# Minibinder against the NlpC/P60 family protein from Cytophagales

Target, an NlpC/P60 family protein (the sequence may be one domain of it): MNFPYTSGRTLLCICIAALLLQACETLKRSPASLHTSTTKGRTSPPPRATTNSKPAPKPSGPYDRHVRTVIQEARSYTGTPYRAGGNDKRGIDCSGLICSVYTQVGYSVPRVSWQQSEFGREVERIEDIRPGDWIFFVPDAGKEGYVSHAGIVTEVHGKSDIRFIHASSSRGVREDNLFSSYFKNRFVKALRPF

Starting design, an 80-residue minibinder and the first template: MSELEQIYFLLMSIYMILKKEYGEYFSEDELNHADMKYDYYYNSYGYIQNGDDEKSREFLLDFAEFLLKLVAKILEKEAQ

Predicted complex (target, then binder):
Amino acid sequence: MNFPYTSGRTLLCICIAALLLQACETLKRSPASLHTSTTKGRTSPPPRATTNSKPAPKPSGPYDRHVRTVIQEARSYTGTPYRAGGNDKRGIDCSGLICSVYTQVGYSVPRVSWQQSEFGREVERIEDIRPGDWIFFVPDAGKEGYVSHAGIVTEVHGKSDIRFIHASSSRGVREDNLFSSYFKNRFVKALRPF
Amino acid sequence: MSELEQIYFLLMSIYMILKKEYGEYFSEDELNHADMKYDYYYNSYGYIQNGDDEKSREFLLDFAEFLLKLVAKILEKEAQ
């Protein structure tokens, strides 16, 4: 018969709690107090990053012609583990997936999610979303703010089944449904990048 | 490496540890939510890079408080 003890896992978690509390105290002690800047109706986006020199010759013809190739390229990353700042099949993040896929096809796109969320043109109605569109999410359901996550639409099967590929930090690159309860409540907008 | 940058990487490492070691305490929806929060904080590094101390402290504090909520849930489950 085993009783609960101060297991190594419990001790690790307590130590983590102590580190987090110390970090909070450090962040609060700054000469630059936090009490002033949370009042604006929207958050300021992170500073802009520019795309680098690249790549293959620019694709000829309309974007619709290249959408299947974009989706095929994105799906070649399926199962790639998540890595913050990652850009390849050894590890990739959500905006890196978009950037790497489009660079490989020959398009130039921004590297970071919030810049990607302002790229191209907005798809005003959910029923107008097509494969190759980008979709964007906020972290908390019903919360206003700028986007924190993105994916590429891969399939549209009516008004309740829109699939997208993205880099999940816990499960790597995978496809999910926009209309799952989790993603539906966090959806912000769709863009047509080209 | 600045103090804010050190805190940033510490918090990112803590999230990865919490997910790896204690992920079974969370539902799929909770893990998806946590991943989105993590992606938001990851993409906020630009504030640190450009020396925006006010925004940097703001998002780092939010991140640390979010991680404390995960820890509280883990400790509650461990106590059962």

All structures and all binding outcomes here are computed from modelled interfaces; none has been measured.

## E3N, I7L, A64M

The mutant carrying E3N, I7L and A64M came out behind the starting design in the prediction, so the template did not change. Binder residues 3 and 7 sit on helix 1. E3 had rested on the target's T26, and N3 kept no lasting contact. I7 had touched T26 and L27, while L7 kept only L27. On helix 3, A64 had hardly met the target; M64 reached A23, C24 and L27. The added contact did not pay off overall, possibly because the longer side chain was hard to fit between the two helices. The three mutations were not separated.

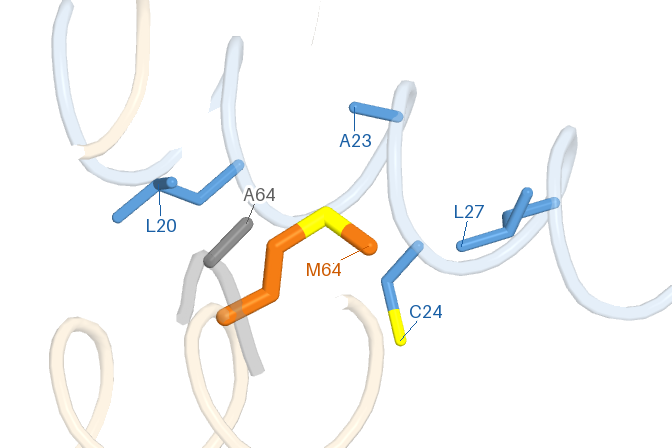
Close-up of A64M, with the old side chain in gray, the new one in orange and the target's L20, A23, C24 and L27 in blue. Throughout, dashed lines are the polar contacts of just the one model drawn; a bond that most other predictions lack is treated as absent in the text.

## D35Q, E58S, E78L

Next, D35Q, E58S and E78L were made together on the starting design, and predicted affinity stayed about level. The template was kept. D35, on helix 2, had hydrogen-bonded to the target's serines S168, S169 and S170. Q35 lost those bonds and lay against Y82 and S169 instead. At the end of helix 3, E78 had hydrogen-bonded to T10, and L78 met the same residue through packing alone. Residue 58 touched nothing before or after. New contacts from the binder's Y25 to R9 may have helped offset the lost hydrogen bonds.

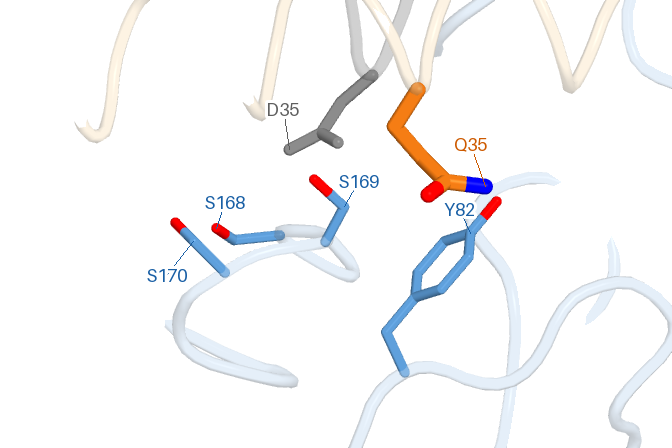
Close-up of D35Q with the target's Y82, S168, S169 and S170.

## E21D, E58V

With E21D and E58V, the mutant was predicted to bind about as well as the starting design, which remained the template. E21 is on helix 1, where its backbone hydrogen-bonds to the target's R9. D21 kept that bond, as might be expected of a contact that does not use the side chain, and the negative charge was also preserved. V58, like E58, stayed clear of the target. The modelled pose shifted somewhat, and the binder's L18 and K19 lost contacts with I16, S169 and S170, yet the prediction hardly moved.

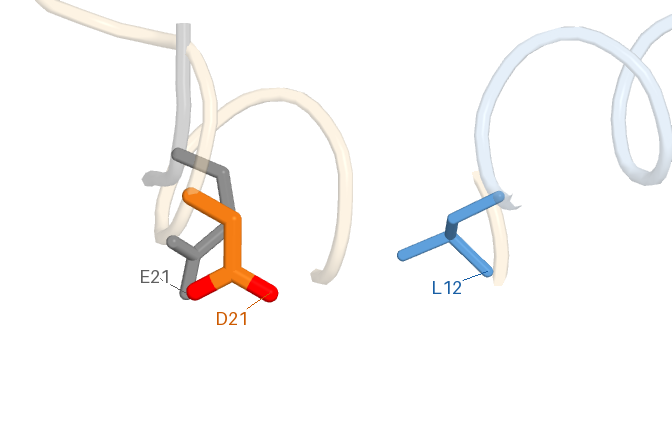
Close-up of E21D with the target's L12.

## I7L, E54N, A64W

The combination of I7L, E54N and A64W was predicted to impair binding, and the starting design stayed the template. L7 held on to T26 and L27 and added A23, while residue 54 had no target contact in either form. The large change was on helix 3. W64 lay against L20, C24 and L27, and its side chain hydrogen-bonded to the backbone of L20. Meanwhile the neighboring L60 lost its contact with L27, and R57 lost its hydrogen bond to that residue's backbone. A plausible reading is that the bulky indole displaced useful neighbors, though I7L was present here too.

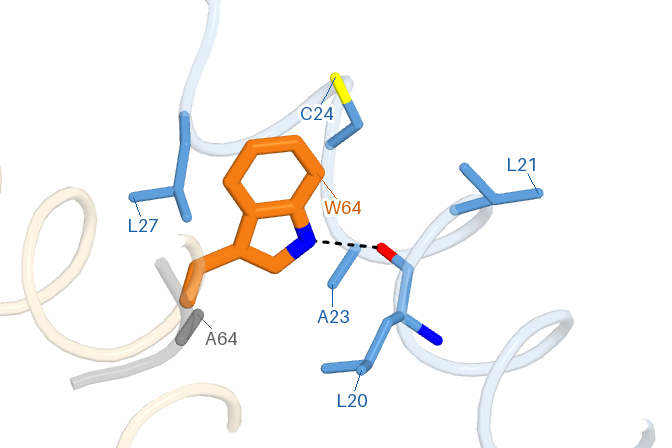
Close-up of A64W with the target's L20, L21, A23, C24 and L27.

## Y38H, L61M

Y38H and L61M together left predicted affinity essentially unchanged, and neither was carried forward. Y38 is on helix 2 and stacks near the target's Y82; H38 stayed against the same residue. On helix 3, L61 sits among C24, L27 and K28, and M61 touched all three. Both swaps kept the general character of the side chain, one aromatic for another and one flexible hydrophobic for another, which probably explains the flat result.

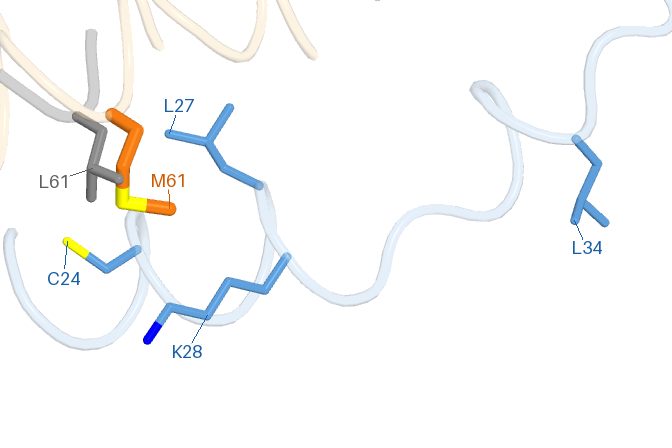
Close-up of L61M with the target's C24, L27, K28 and L34.

## Y38F, Y40K, N43G

The mutant with Y38F, Y40K and N43G came out level with the starting design in the prediction, so the template stood. All three residues belong to helix 2. F38 moved from Y82 to A84. Y40 had lain against Y146 and S148, and K40 kept only Y146. N43 had made just glancing contact with the target, and G43 made no more. Since little was anchored at residue 43, its loss of a side chain was probably cheap. The contacts do not show whether small gains and losses cancelled elsewhere.

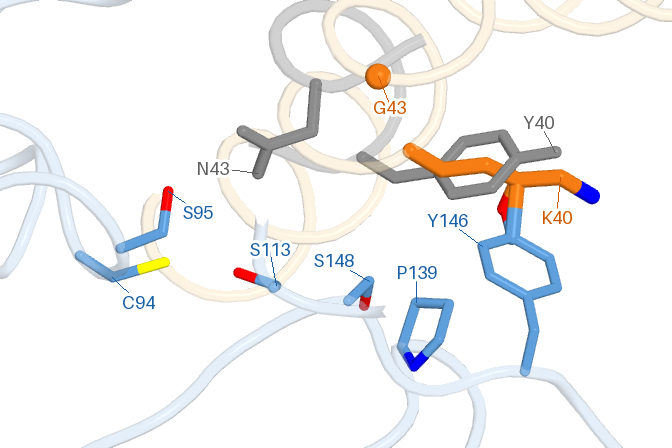
Close-up of Y40K and N43G with the target's C94, S95, S113, P139, Y146 and S148.

## M36L, N43G

M36L and N43G also gave a mutant predicted to be about equal to the starting design, and the template was unchanged. M36, on helix 2, fills a pocket lined by the target's F137, V138, P139, H149, Y182, F183 and R186. L36 stayed in that pocket with slightly fewer neighbors, and its backbone gained a hydrogen bond to S148. Leucine and methionine are both hydrophobic and similar in size, so it is reasonable that either was tolerated. G43 again made no lasting contact.

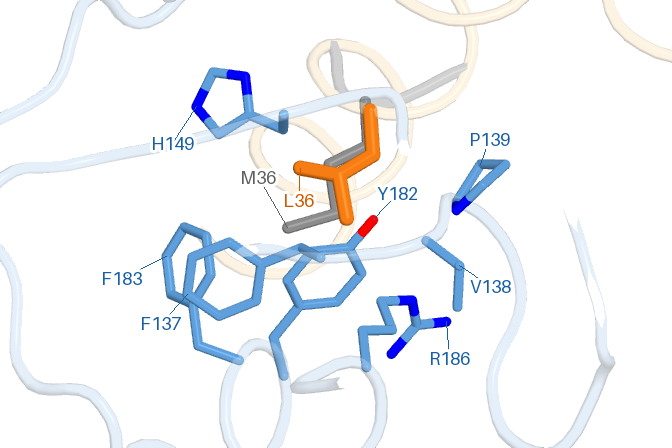
Close-up of M36L with the target's F137, V138, P139, H149, Y182, F183 and R186.

## N32F, I74Y

For N32F with I74Y, predicted affinity neither rose nor fell appreciably, and the starting design remained the template. N32, on helix 2, had met Y182 through its backbone and by packing. F32 gave up the hydrogen bond but spread over S168, Y182 and F183. Nearby, the binder's H33 lost several hydrogen bonds, including one to R186. On helix 3, Y74 still rested on C13, as I74 had. The extra aromatic surface may have been paid for by the lost polar contacts.

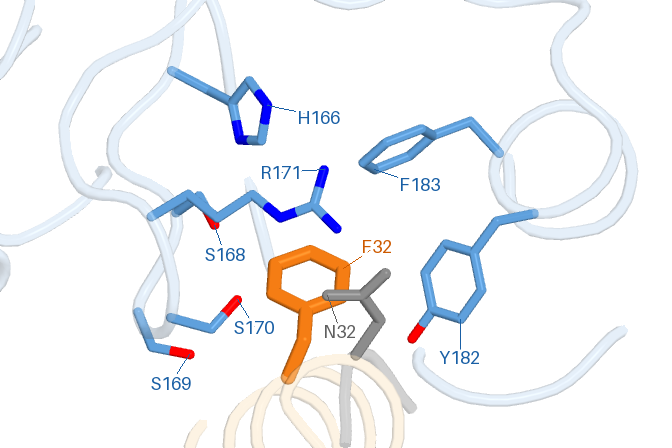
Close-up of N32F with the target's H166, S168, S169, S170, R171, Y182 and F183.

## E3N, M12Q

E3N and M12Q, both on helix 1, produced no clear change in the prediction, and the template was kept. N3 only grazed T26, which E3 had packed against. Residue 12 had no lasting contact as either methionine or glutamine. E3 sits at the edge of the interface with a single neighbor, so a weakened contact there was probably of little consequence.

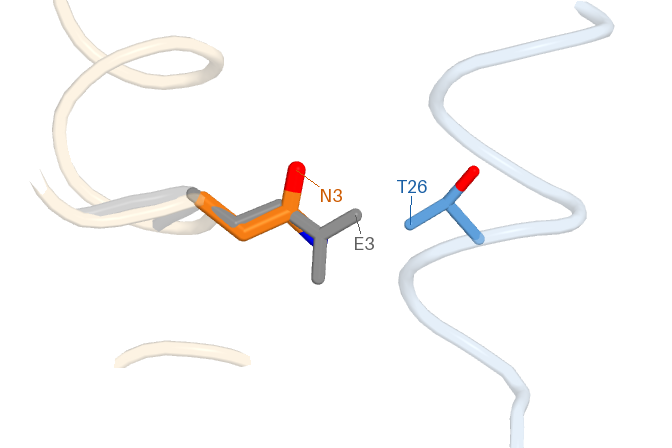
Close-up of E3N with the target's T26, the old binder laid onto the new pose.

## I14D, Y22V, V71F

The mutant with I14D, Y22V and V71F was predicted to bind worse than the starting design, which stayed the template. On helix 1, I14 had nestled against I16 and L20; D14 kept only I16. Y22 had packed on R9, L12 and C13 and hydrogen-bonded to the backbone of R9 and C13, whereas V22 scarcely met the target. On helix 3, F71 kept both of V71's partners, C13 and A17. A negative charge among greasy residues is a likely part of the penalty, but the loss of the tyrosine could equally have contributed.

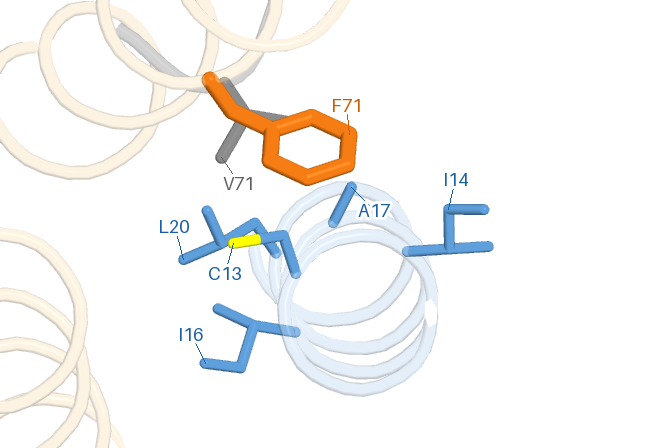
Close-up of V71F with the target's C13, I14, I16, A17 and L20.

## E24Y, N50W, K55D

E24Y, N50W and K55D together left the mutant on a par with the starting design in the prediction, and none was carried forward. E24, on helix 1, had formed a salt bridge with the target's R9. Y24 replaced it with a hydrogen bond and packing on the same arginine, a fair exchange in plain chemical terms. W50 on helix 2 and D55 on helix 3 found no lasting contact, and the asparagine and lysine they replaced had barely had any.

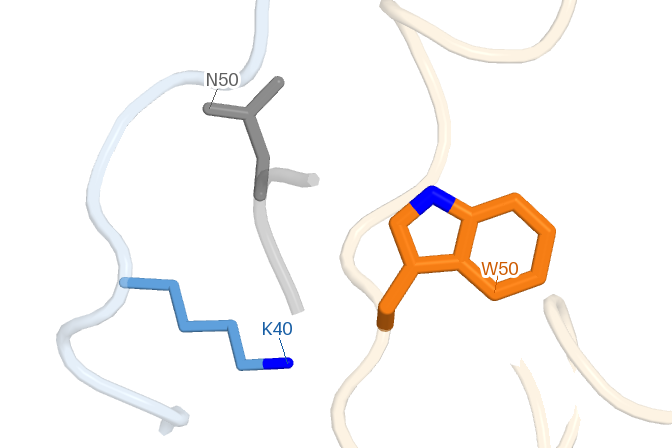
Close-up of N50W with the target's K40, the old binder laid onto the new pose.

## Y42F, L75Y

With Y42F and L75Y, predicted affinity held steady, and the starting design continued as the template. Y42, on helix 2, had lain against A84 while its side chain hydrogen-bonded to the backbone of G85. F42 has no hydroxyl, so that bond went, but the packing on A84 survived. On helix 3, L75 had rested on C13, and Y75 turned to T10 and I14. The retained ring at residue 42 may account for much of the tolerance there.

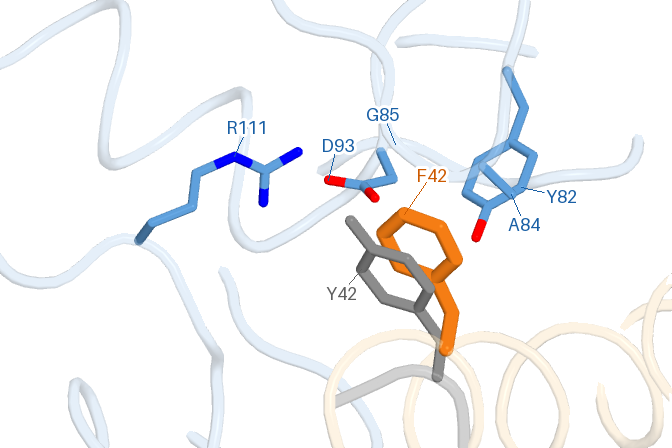
Close-up of Y42F with the target's Y82, A84, G85, D93 and R111.

## S13A, K19M, Y38F

The mutant with S13A, K19M and Y38F came out far ahead of the starting design in the prediction. All three mutations were carried forward, making it the new template. Residue 13, on helix 1, touched no target residue as serine or alanine. K19, also on helix 1, had hydrogen-bonded to the backbone of S169 and packed on S170; M19 kept only the packing. F38, on helix 2, rested on both Y82 and S169. Elsewhere the binder's Y8 and F9 reached P45, and Y15 reached S169. Swapping a charged lysine for a hydrophobic methionine may have removed a cost of burying charge, but the gain belongs to the trio. Y38F had also appeared in an earlier, flat combination.

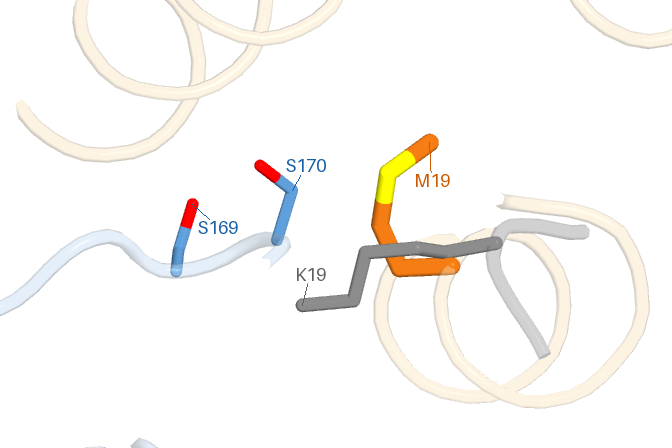
Close-up of K19M with the target's S169 and S170.

## M12W, Y40F, L67K

Built on the new template, M12W, Y40F and L67K were together predicted to impair binding severely, and the template was retained. W12, on helix 1, packed on A84, which M12 had only grazed. F40, on helix 2, kept P139 and added R42 and S148. On helix 3, K67 still lay against L20, as L67 had. The contact lists therefore show more gained than lost and do not explain the fall. One candidate is the lysine's charge, placed where a hydrophobic leucine had faced a hydrophobic target residue.

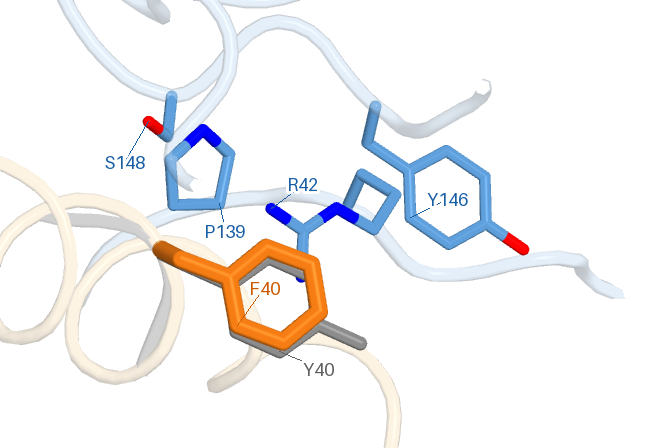
Close-up of Y40F with the target's R42, P139, Y146 and S148.

## E24A, M36L

E24A and M36L, made on the same template, were predicted to improve binding plainly, and both were carried forward. A24, on helix 1, no longer touched the target, so E24's salt bridge with R9 disappeared; the binder's E21 formed one with R9 instead. On helix 2, L36 stayed in the pocket of F137, P139, H149 and Y182, traded F183 for R186, and gained a backbone hydrogen bond to S148. The neighboring K37 also paired with D140. With E21 able to satisfy R9, a second acid at residue 24 was perhaps unnecessary. The two mutations were not tested apart.

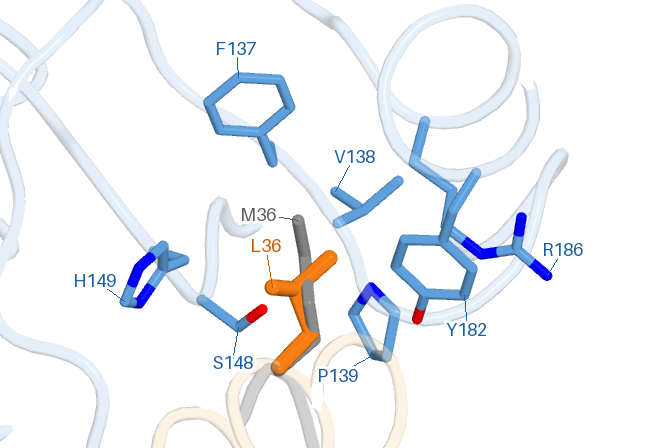
Close-up of M36L with the target's F137, V138, P139, S148, H149, Y182 and R186.

## The final design

The best design overall carries S13A, K19M, E24A, M36L and Y38F, and its predicted affinity is far above that of the starting design.

Final design: MSELEQIYFLLMAIYMILMKEYGAYFSEDELNHADLKFDYYYNSYGYIQNGDDEKSREFLLDFAEFLLKLVAKILEKEAQ

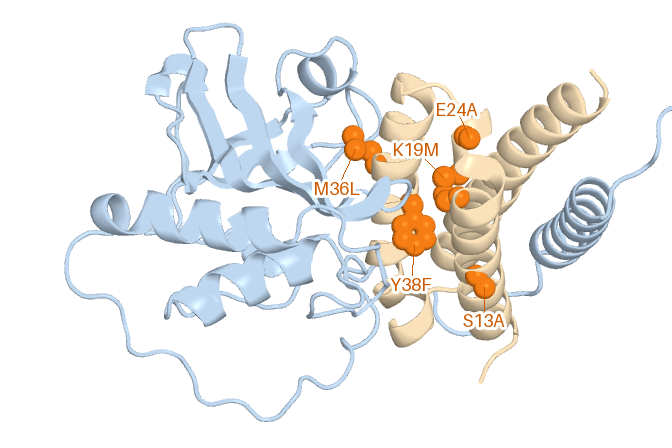
The whole final complex, with the target in pale blue, the binder in pale orange and the side chains that differ from the start as orange spheres.

## What this target wants from a binder

The predictions favor a hydrophobic face on helices 1 and 3, set against the target's greasy stretch from C13 to L27. Binder residues I7, I14, L60, L61, L67, L68 and V71 supply it. Charge there looks risky: I14D and L67K each appeared in a mutant that fell, though always with other mutations. Residue 64 seems best left small, since methionine and tryptophan both came with losses, each time alongside I7L.

On helix 2, residue 36 calls for a medium-sized hydrophobic side chain in the pocket around F137, P139, H149 and Y182. Leucine was neutral in one combination and part of a gain in another. Residue 38 accepted tyrosine, histidine and phenylalanine near Y82 or A84, with phenylalanine present in the best design. Methionine at residue 19, near S170, was part of the largest predicted gain.

Polar contacts matter more selectively. One acid near R9 appears sufficient, and E21 can provide it. D35 forms many hydrogen bonds with S168, S169 and S170, yet glutamine there cost nothing visible in its combination. The predictions thus favor securing the hydrophobic contacts first, keeping charge out of them, and not assuming that every added contact or hydrogen bond will raise affinity.